User: The target is a bacterial response regulator, of the family with a CheY-like receiver domain and a winged-helix DNA-binding domain.

Target sequence: MVGTIEIVMRKIAPSGSVSETVLVSLEGVDSQEATHSSDILTFPNLEIRINEQTVYNNNHPVPLTHHEFFTLLYLAQHPCRVLSKEQIYEAVWKENPEHCGAAVANVVYSLRRKIGDGYIETVIGSGYRFVGMGE

Starting antibody Fv, with heavy (HC) and light (LC) chains each numbered sequentially: VH: EVQLVESGGGLVQPGGSLRLSCAASGFTFSNSDMSWVRQAPGKGLEWVSVITDDGITSYADSVKGRFTISRHNSKNTLYLQMNSLRAEDTAVYYCARIQGGEDVWGQGTTVTVSS VL: DIVMTQSPSFLSASVGDRVTITCRASQGESPNIAWYQQKPGKAPKLLIYAAAILNSGVPSRFSGSGSGTEFTLTISSLQPEDFATYYCQQDDGEMRLTFGQGTKLEIK

Structure prediction before any mutation:
Amino acid sequence: MVGTIEIVMRKIAPSGSVSETVLVSLEGVDSQEATHSSDILTFPNLEIRINEQTVYNNNHPVPLTHHEFFTLLYLAQHPCRVLSKEQIYEAVWKENPEHCGAAVANVVYSLRRKIGDGYIETVIGSGYRFVGMGE
Amino acid sequence: EVQLVESGGGLVQPGGSLRLSCAASGFTFSNSDMSWVRQAPGKGLEWVSVITDDGITSYADSVKGRFTISRHNSKNTLYLQMNSLRAEDTAVYYCARIQGGEDVWGQGTTVTVSS
Amino acid sequence: DIVMTQSPSFLSASVGDRVTITCRASQGESPNIAWYQQKPGKAPKLLIYAAAILNSGVPSRFSGSGSGTEFTLTISSLQPEDFATYYCQQDDGEMRLTFGQGTKLEIK
């Protein structure tokens, strides 16, 4: 099935008047491909929806900050690989990692409190590792 | 069995020092962020300090500069060094692993600061 | 600095009642709200984390909800063992925790 998807900016004036501008128009998009499973990472009690930038834990939405979401995603995309604080900072903050020390640790601390035990492991002196792969 | 056991509480004069210890068992201590939380008699819970598994620390304003949290991973032990103690530091001090989902808390150790 | 304000500070209710305790943060972000139960002489027990996720082993009569700066703990049908003091707790994203002042729940 082939159709058109539009992303529209709607401006609503205080008077109540409305104008719309089409920002993106995509033709020929297969809706089945838009729901491809590669856009969702699933682990025990944890689901990362990449395109929506949302996380579910125990079937409840878990609000994450920008840095929390992308740190979790980066770790989950490299399962069982130790990623240094510098690597994580550079991938997520998109900046020189000279200032990465507490920033990455703060985000990992917050993630563990939000999604629980068993997903992110610290490897002392080396960095962090995602370990929640498929039971 | 998952367990935290605090020790080192006691009576101390204002201006004095005391070191609390917390022995951990039944979980991987070296992968845990650890906290101290205190409760003055008849009062609510007050967070004191946290140390991450890799040694990054944070402190409540009321204790910053006077208290030092530390850990010894090979001994499965958390510490709180308390200096320049004041009467308002009188409380039960809990050692806790607060890491989402299932928490682990000790039974607390009592610190009394009195002249 | 985030301040957590609980209401009410004291609540008296009967077995079977629905009870709601409210916690308000002084500023709002993606808060990591937890709810704790503490009985006299005991350490706190985690009930709810991440605002709405029921901790393992906690009875289903407990639930959490809310967003922004206002959060609630609800006990749908109060039981005698629910006599306790309840605390909300939030971190500020910089590894600093704040507890509410507590709500003492007495059962008539």
């Amino acid at each position: 099935m082939v159709g058109t998807i539009e992303i529209v900016m709607r401006k609503i004036a205080p008077s109540g008047s409305v104008s719309e501008t089409v920002l993106v128009s995509l033709e020929g998009v297969d809706s089945q491909e838009a729901t491809h499973s590669s856009d969702i990472l699933t682990f025990p009690n944890l689901e990362i929806r990449i395109n929506e930038q949302t996380v579910y834990n125990n079937n409840h939405p878990v609000p994450l900050t920008h840095h929390e979401f992308f740190t979790l995603l980066y770790l989950a995309q490299h399962p069982c690989r130790v990623l240094s604080k510098e690597q994580i900072y550079e991938a997520v903050w998109k900046e020189n990692p000279e200032h990465c020390g507490a920033a990455v640790a703060n985000v990992v601390y917050s993630l563990r409190r939000k999604i629980g035990d068993g997903y992110i492991e610290t490897v002392i002196g080396s960095g962090y590792r995602f370990v929640g792969m498929g039971e | 069995e998952v367990q935290l056991v605090e020790s080192g509480g006691g009576l101390v004069q204002p201006g004095g020092s005391l070191r609390l210890s917390c022995a951990a068992s039944g979980f991987t201590f070296s992968n845990s962020d650890m906290s101290w939380v205190r409760q003055a008699p008849g009062k609510g819970l007050e967070w004191v300090s946290v140390i991450t598994d890799d040694g990054i620390t944070s402190y409540a304003d009321s204790v910053k500069g006077r208290f030092t949290i530390s850990r010894h991973n090979s001994k499965n032990t958390l510490y709180l060094q308390m200096n320049s103690l004041r009467a308002e530091d009188t409380a039960v001090y809990y050692c806790a692993r607060i890491q989402g989902g299932e928490d682990v808390w000790g039974q607390g150790t009592t610190v009394t600061v009195s002249s | 600095d985030i301040v957590m304000t609980q209401s009410p500070s004291f609540l008296s209710a009967s077995v079977g009642d629905r009870v709601t305790i409210t916690c308000r943060a002084s500023q709002g972000e993606s808060p990591n709200i937890a709810w704790y139960q503490q009985k006299p002489g005991k350490a706190p027990k985690l009930l709810i984390y991440a605002a709405a996720i029921l901790n393992s082993g906690v009875p289903s009569r407990f639930s959490g909800s809310g967003s922004g700066t206002e959060f609630t703990l609800t006990i749908s049908s109060l039981q005698p063992e629910d006599f306790a003091t309840y605390y909300c707790q939030q971190d500020d994203g910089e590894m600093r925790l704040t507890f509410g002042q507590g709500t003492k729940l007495e059962i008539k």

All structures and binding effects here are computed predictions rather than measurements.

Does HC glycine 101 to arginine, with LC aspartate 91 to phenylalanine, reduce binding?

Reply: No, predicted binding holds. HC Arg101 gains a hydrogen bond to target Asn57. LC Phe91 trades a salt bridge with target Arg113 for packing against Tyr109 and Ser110, and HC Arg97 loses its bridge to target Asp117. Gains and losses may cancel, and the starting design remains the parent.

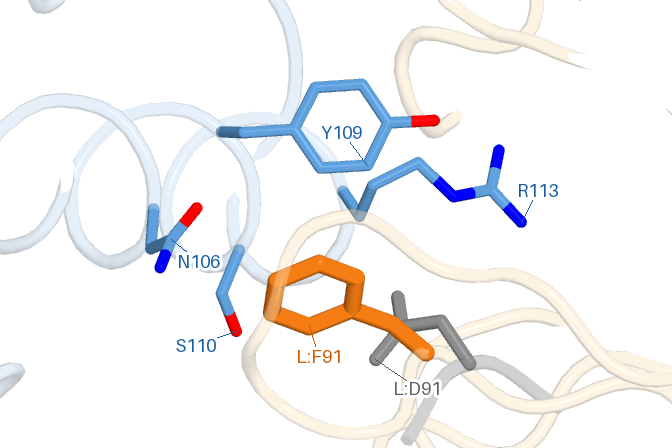
LC aspartate 91 to phenylalanine, with the old side chain gray, the new one orange, and target residues including Tyr109 and Arg113 blue. Only one of the repeated predictions is pictured each time, with dashes for its possible hydrogen bonds; only those that persist from model to model count as bonds in the text.

User: Would LC alanine 52 to glutamine and isoleucine 53 to glutamate be a step backward?

Reply: Yes, predicted binding worsens, so the parent stays. LC Gln52 hydrogen-bonds to the backbone of target Pro61. LC Glu53 adds a hydrogen bond to target His60 but loses isoleucine's packing against Asn57. The new bonds may not repay the cost of stripping water from polar groups.

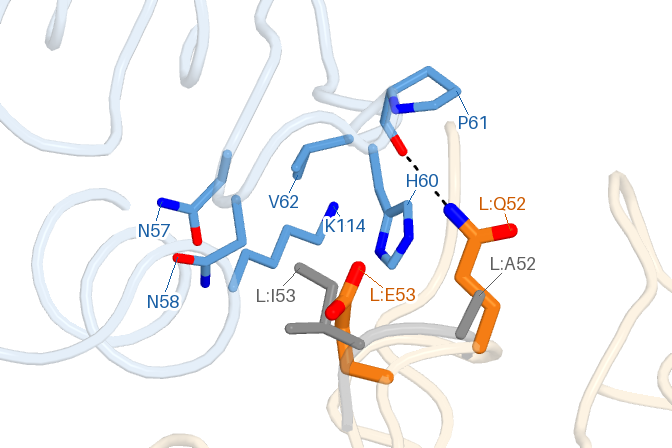
LC alanine 52 to glutamine and isoleucine 53 to glutamate, with target Asn57, His60 and Pro61.

User: What do HC asparagine 31 to tryptophan and LC glutamine 89 to tyrosine do to the strength of the complex?

Reply: They are predicted to weaken it greatly and are dropped. HC Asn31 only grazes the target, while LC Gln89 hydrogen-bonds to target Arg113. The larger rings may not fit, but the candidate has no reliable structure to confirm this.

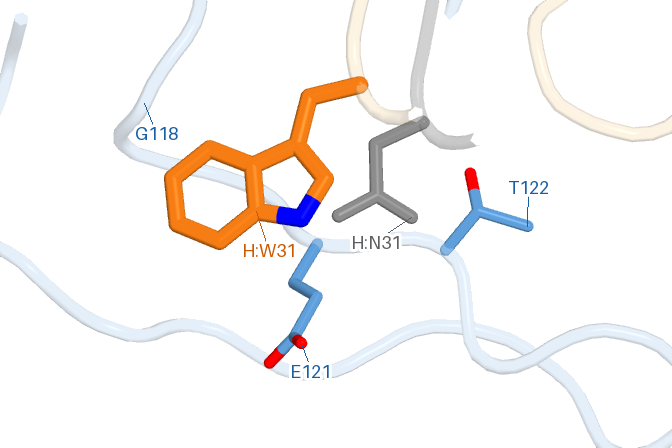
HC asparagine 31 to tryptophan, with target Glu121 and Thr122.

User: Do HC glycine 100 to glutamate and LC alanine 50 to isoleucine reduce binding?

Reply: Yes, predicted binding falls sharply, so neither is kept. In the parent, HC Gly100 brushes target Arg112, Arg113 and Gly116, and LC Ala50 brushes Lys114. These spots may have room only for small residues, though the candidate's placement is uncertain.

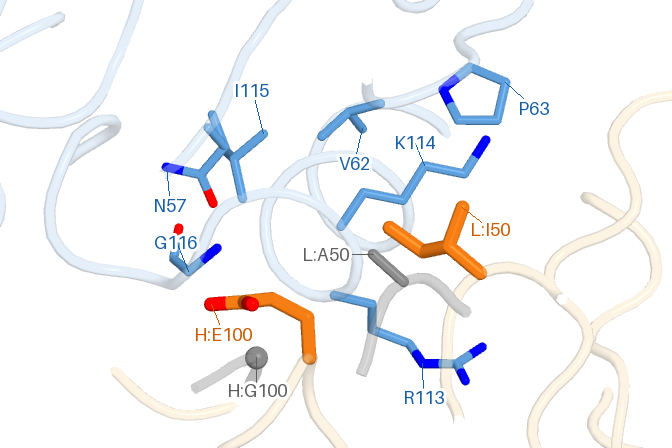
HC glycine 100 to glutamate and LC alanine 50 to isoleucine, with target Arg113 and Lys114.

User: Would HC valine 50 to lysine and isoleucine 56 to histidine, plus LC asparagine 32 to arginine and leucine 97 to isoleucine, be a step backward?

Reply: Yes, expected binding is far worse, and the parent stands. HC Val50 and Ile56 normally rest against target Tyr109 and Ala105, and LC Asn32 against target Arg113 and Lys114. Added positive charge may be repelled here, but the new contacts cannot be trusted.

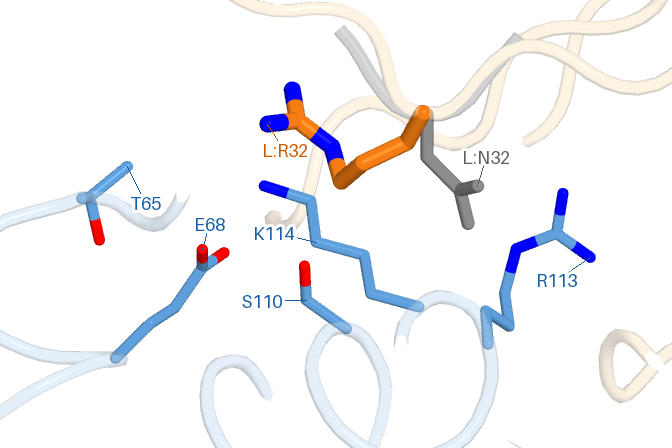
LC asparagine 32 to arginine, overlaid on the parent's pose, with target Arg113 and Lys114.

User: What do LC aspartate 91 to asparagine and leucine 97 to glutamate do to the complex's strength?

Reply: Nothing notable is predicted, so the parent stays. LC Asn91 packs against target Tyr109 and Arg113 without the old salt bridge, and LC Gln89 loses its hydrogen bond to Arg113. LC Glu97, replacing a marginal contact, bridges to Arg113 and hydrogen-bonds to Tyr109. The relocated charge may compensate.

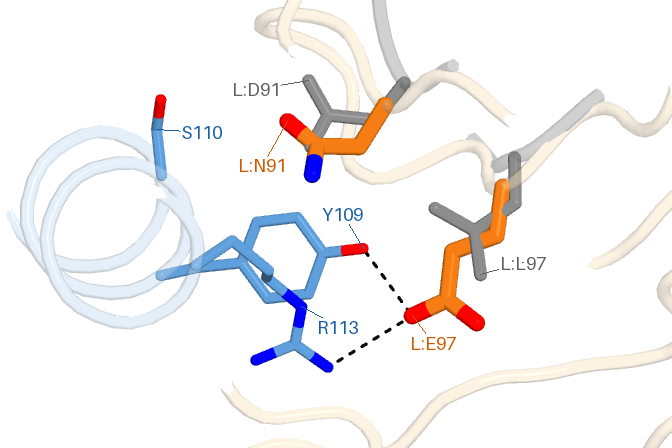
LC aspartate 91 to asparagine and leucine 97 to glutamate, with target Tyr109 and Arg113.

User: Do HC aspartate 54 to alanine and LC asparagine 32 to glutamate reduce binding?

Reply: Yes, they reduce predicted binding and are discarded. HC Ala54 loses the salt bridge to target Lys85. LC Glu32 still packs against target Lys114 but no longer Arg113, and LC Ser30 loses its packing against target Pro63. Either mutation could be responsible.

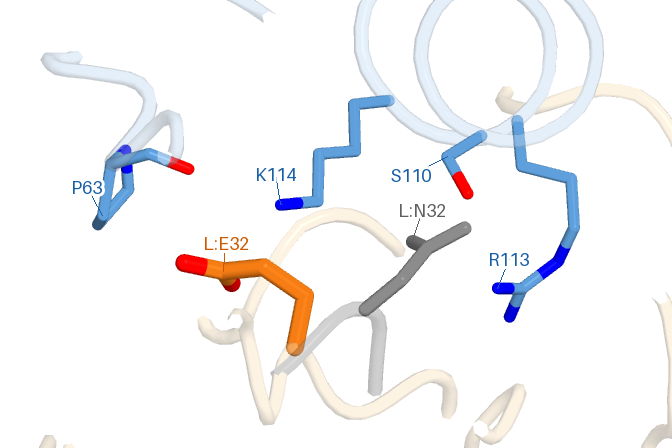
LC asparagine 32 to glutamate, with target Pro63, Arg113 and Lys114.

User: Would HC asparagine 31 to glutamine, aspartate 53 to leucine and glutamine 99 to aspartate, plus LC asparagine 32 to lysine, set the binder back?

Reply: Yes, predicted binding worsens greatly, and none is kept. No dependable pose emerges, but leucine cannot reproduce HC Asp53's salt bridge to target Arg112 or its hydrogen bond to Thr122. LC Lys32 may also be repelled by target Arg113 and Lys114.

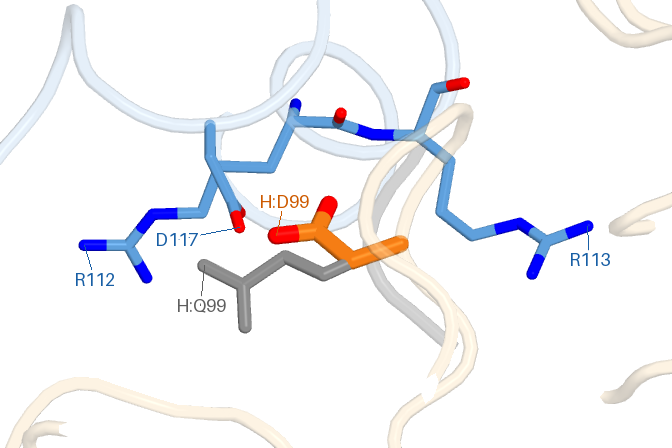
HC glutamine 99 to aspartate, overlaid on the parent's pose, with target Arg112, Arg113 and Asp117.

User: How do HC valine 50 to isoleucine, glycine 100 to lysine and glycine 101 to tyrosine, plus LC leucine 97 to phenylalanine, affect the complex's strength?

Reply: They greatly weaken the modelled complex, so the parent remains. All four add bulk, and HC Lys100 puts positive charge where glycine skims target Arg112 and Arg113. Crowding or repulsion is plausible, though the candidate cannot be placed reliably.

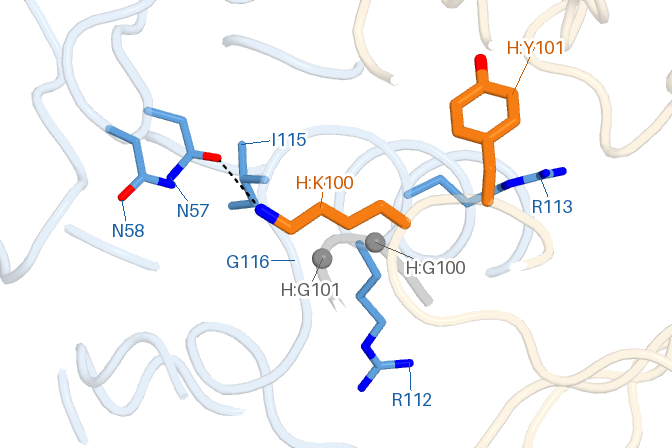
HC glycine 100 to lysine and glycine 101 to tyrosine, with target Asn57, Arg112 and Arg113.

User: Do LC asparagine 32 to tyrosine and isoleucine 53 to valine reduce binding?

Reply: No, computed binding holds, and the parent is unchanged. LC Tyr32 preserves packing against target Arg113 and Lys114, and LC Val53 against His60. HC Gly100 gains a backbone hydrogen bond to target Arg112, perhaps offsetting LC Ser30's lost contacts with target Pro63 and Lys114.

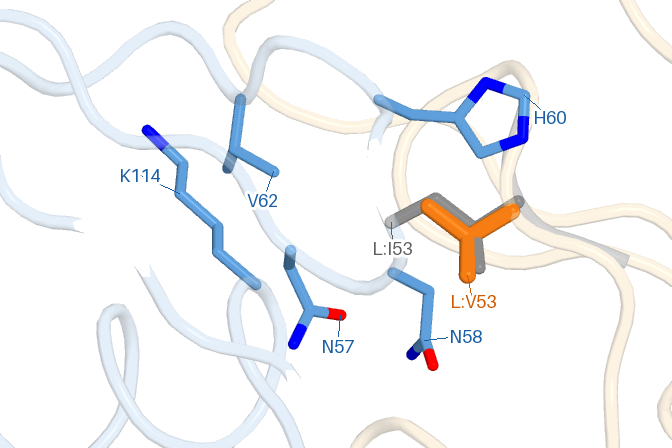
LC isoleucine 53 to valine, with target Asn57, His60 and Val62.

User: Would LC serine 30 to asparagine and leucine 97 to methionine be a step backward?

Reply: No, the prediction is more like standing still, so neither is adopted. LC Asn30 loses serine's contacts with target Pro63 and Lys114, while LC Met97 only grazes target Tyr109. Those lost contacts appear dispensable here.

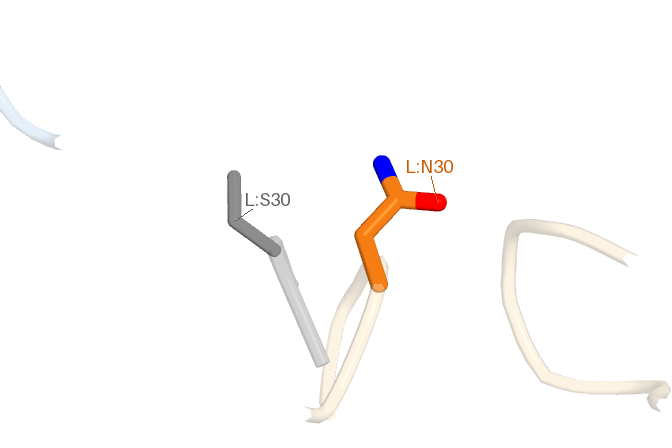
LC serine 30 to asparagine, with the parent overlaid on the candidate's pose and no target residue near enough to draw.

User: What do HC glutamine 99 to valine and LC serine 30 to asparagine do to the strength of the complex?

Reply: They are predicted to strengthen it, and this candidate becomes the parent. HC Val99 packs against target Asp117 instead of hydrogen-bonding to it, and HC Gly100 gains a backbone bond to target Arg112. LC Asn30 now keeps serine's contacts, packs against target Leu64 and hydrogen-bonds to its backbone. The same asparagine brings no gain in the previous candidate, so valine or the pairing may matter.

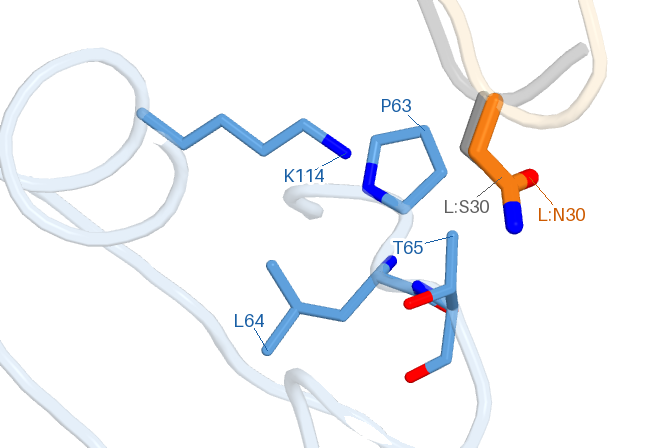
LC serine 30 to asparagine, with target Pro63, Leu64 and Lys114.

User: Does HC isoleucine 98 to histidine, with LC proline 31 to aspartate, alanine 52 to serine and glutamate 94 to histidine, reduce binding?

Reply: No, it increases predicted binding, and all four carry forward. None makes a firm target contact before or after, so the effect may be indirect. HC Ser32 and LC Asn32 gain hydrogen bonds to target Asp117 and Arg113 respectively, and LC Ile53 meets target Val62. Meanwhile, the recently gained bonds to target Arg112 and Leu64 disappear, as does LC Asn30's packing against Pro63.

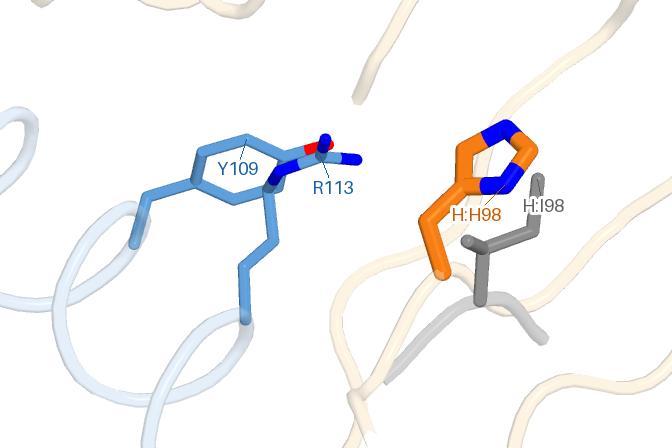
HC isoleucine 98 to histidine, with target Tyr109 and Arg113.

User: Would HC aspartate 54 to leucine and LC tyrosine 49 to phenylalanine be a step backward?

Reply: Yes, predicted binding is much worse, and both are dropped. In this parent, HC Asp54 rests against target Thr122, while LC Tyr49 brushes target Arg113 and Lys114. Losing the acid near target Lys85 may hurt, but without a reliable pose the size of the drop is unexplained.

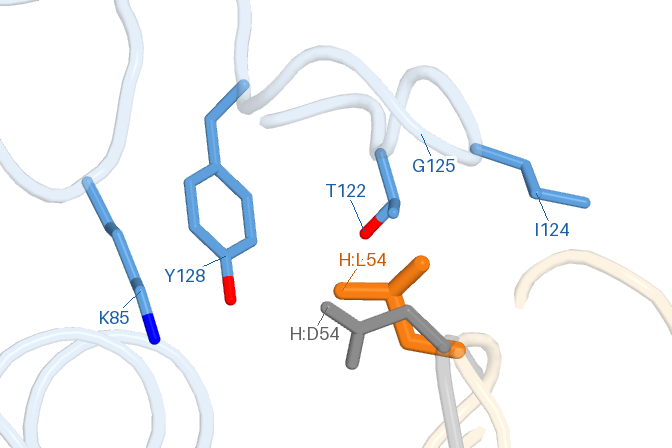
HC aspartate 54 to leucine, with target Lys85, Thr122 and Ile124.

User: What do HC asparagine 31 to serine and LC glutamate 29 to aspartate do to the complex's strength?

Reply: They strengthen the modelled complex, giving a new parent. HC Ser31 gives up a faint contact with target Asp117, and LC Asp29 gains one with target Thr65. These small shifts do not explain the improvement.

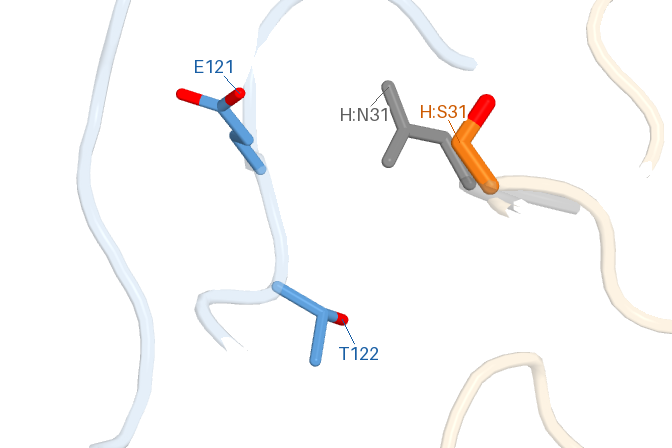
HC asparagine 31 to serine, with target Glu121 and Thr122.

User: Which design is best overall, and what does this target want?

Reply: This latest parent is best, with far better predicted binding than the start: VH: EVQLVESGGGLVQPGGSLRLSCAASGFTFSSSDMSWVRQAPGKGLEWVSVITDDGITSYADSVKGRFTISRHNSKNTLYLQMNSLRAEDTAVYYCARHVGGEDVWGQGTTVTVSS VL: DIVMTQSPSFLSASVGDRVTITCRASQGDNDNIAWYQQKPGKAPKLLIYAASILNSGVPSRFSGSGSGTEFTLTISSLQPEDFATYYCQQDDGHMRLTFGQGTKLEIK

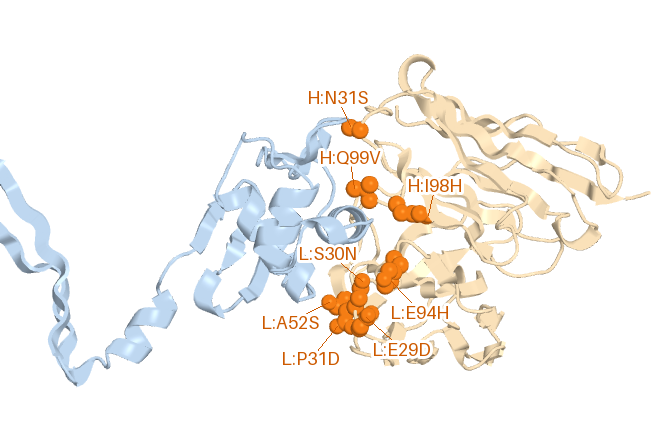
The final complex, with the target pale blue, the binder pale orange and side chains that differ from the start as orange spheres.

The predictions favor complementary charges: HC Asp33 and Asp53 at target Arg112, HC Asp54 at target Lys85, and HC Arg97 at target Asp117. They favor nonpolar packing around target Tyr109, from HC Val50 and LC Met95 and Leu97, and hydrogen bonds to target Arg113 from LC Asn32 and Gln89. Nonpolar HC Val99 and LC Ile53 rest against target Asp117 and Val62 respectively. Small residues suit HC Gly100, whose backbone bonds to target Arg112 and Arg113, and LC Ala50, beside target Lys114.

The predictions disfavor removing the acids at HC 53 and 54, adding positive charge near target Arg112 to Lys114, and enlarging HC 100, LC 50 or LC 89. These lessons are inferences, since every candidate combines mutations.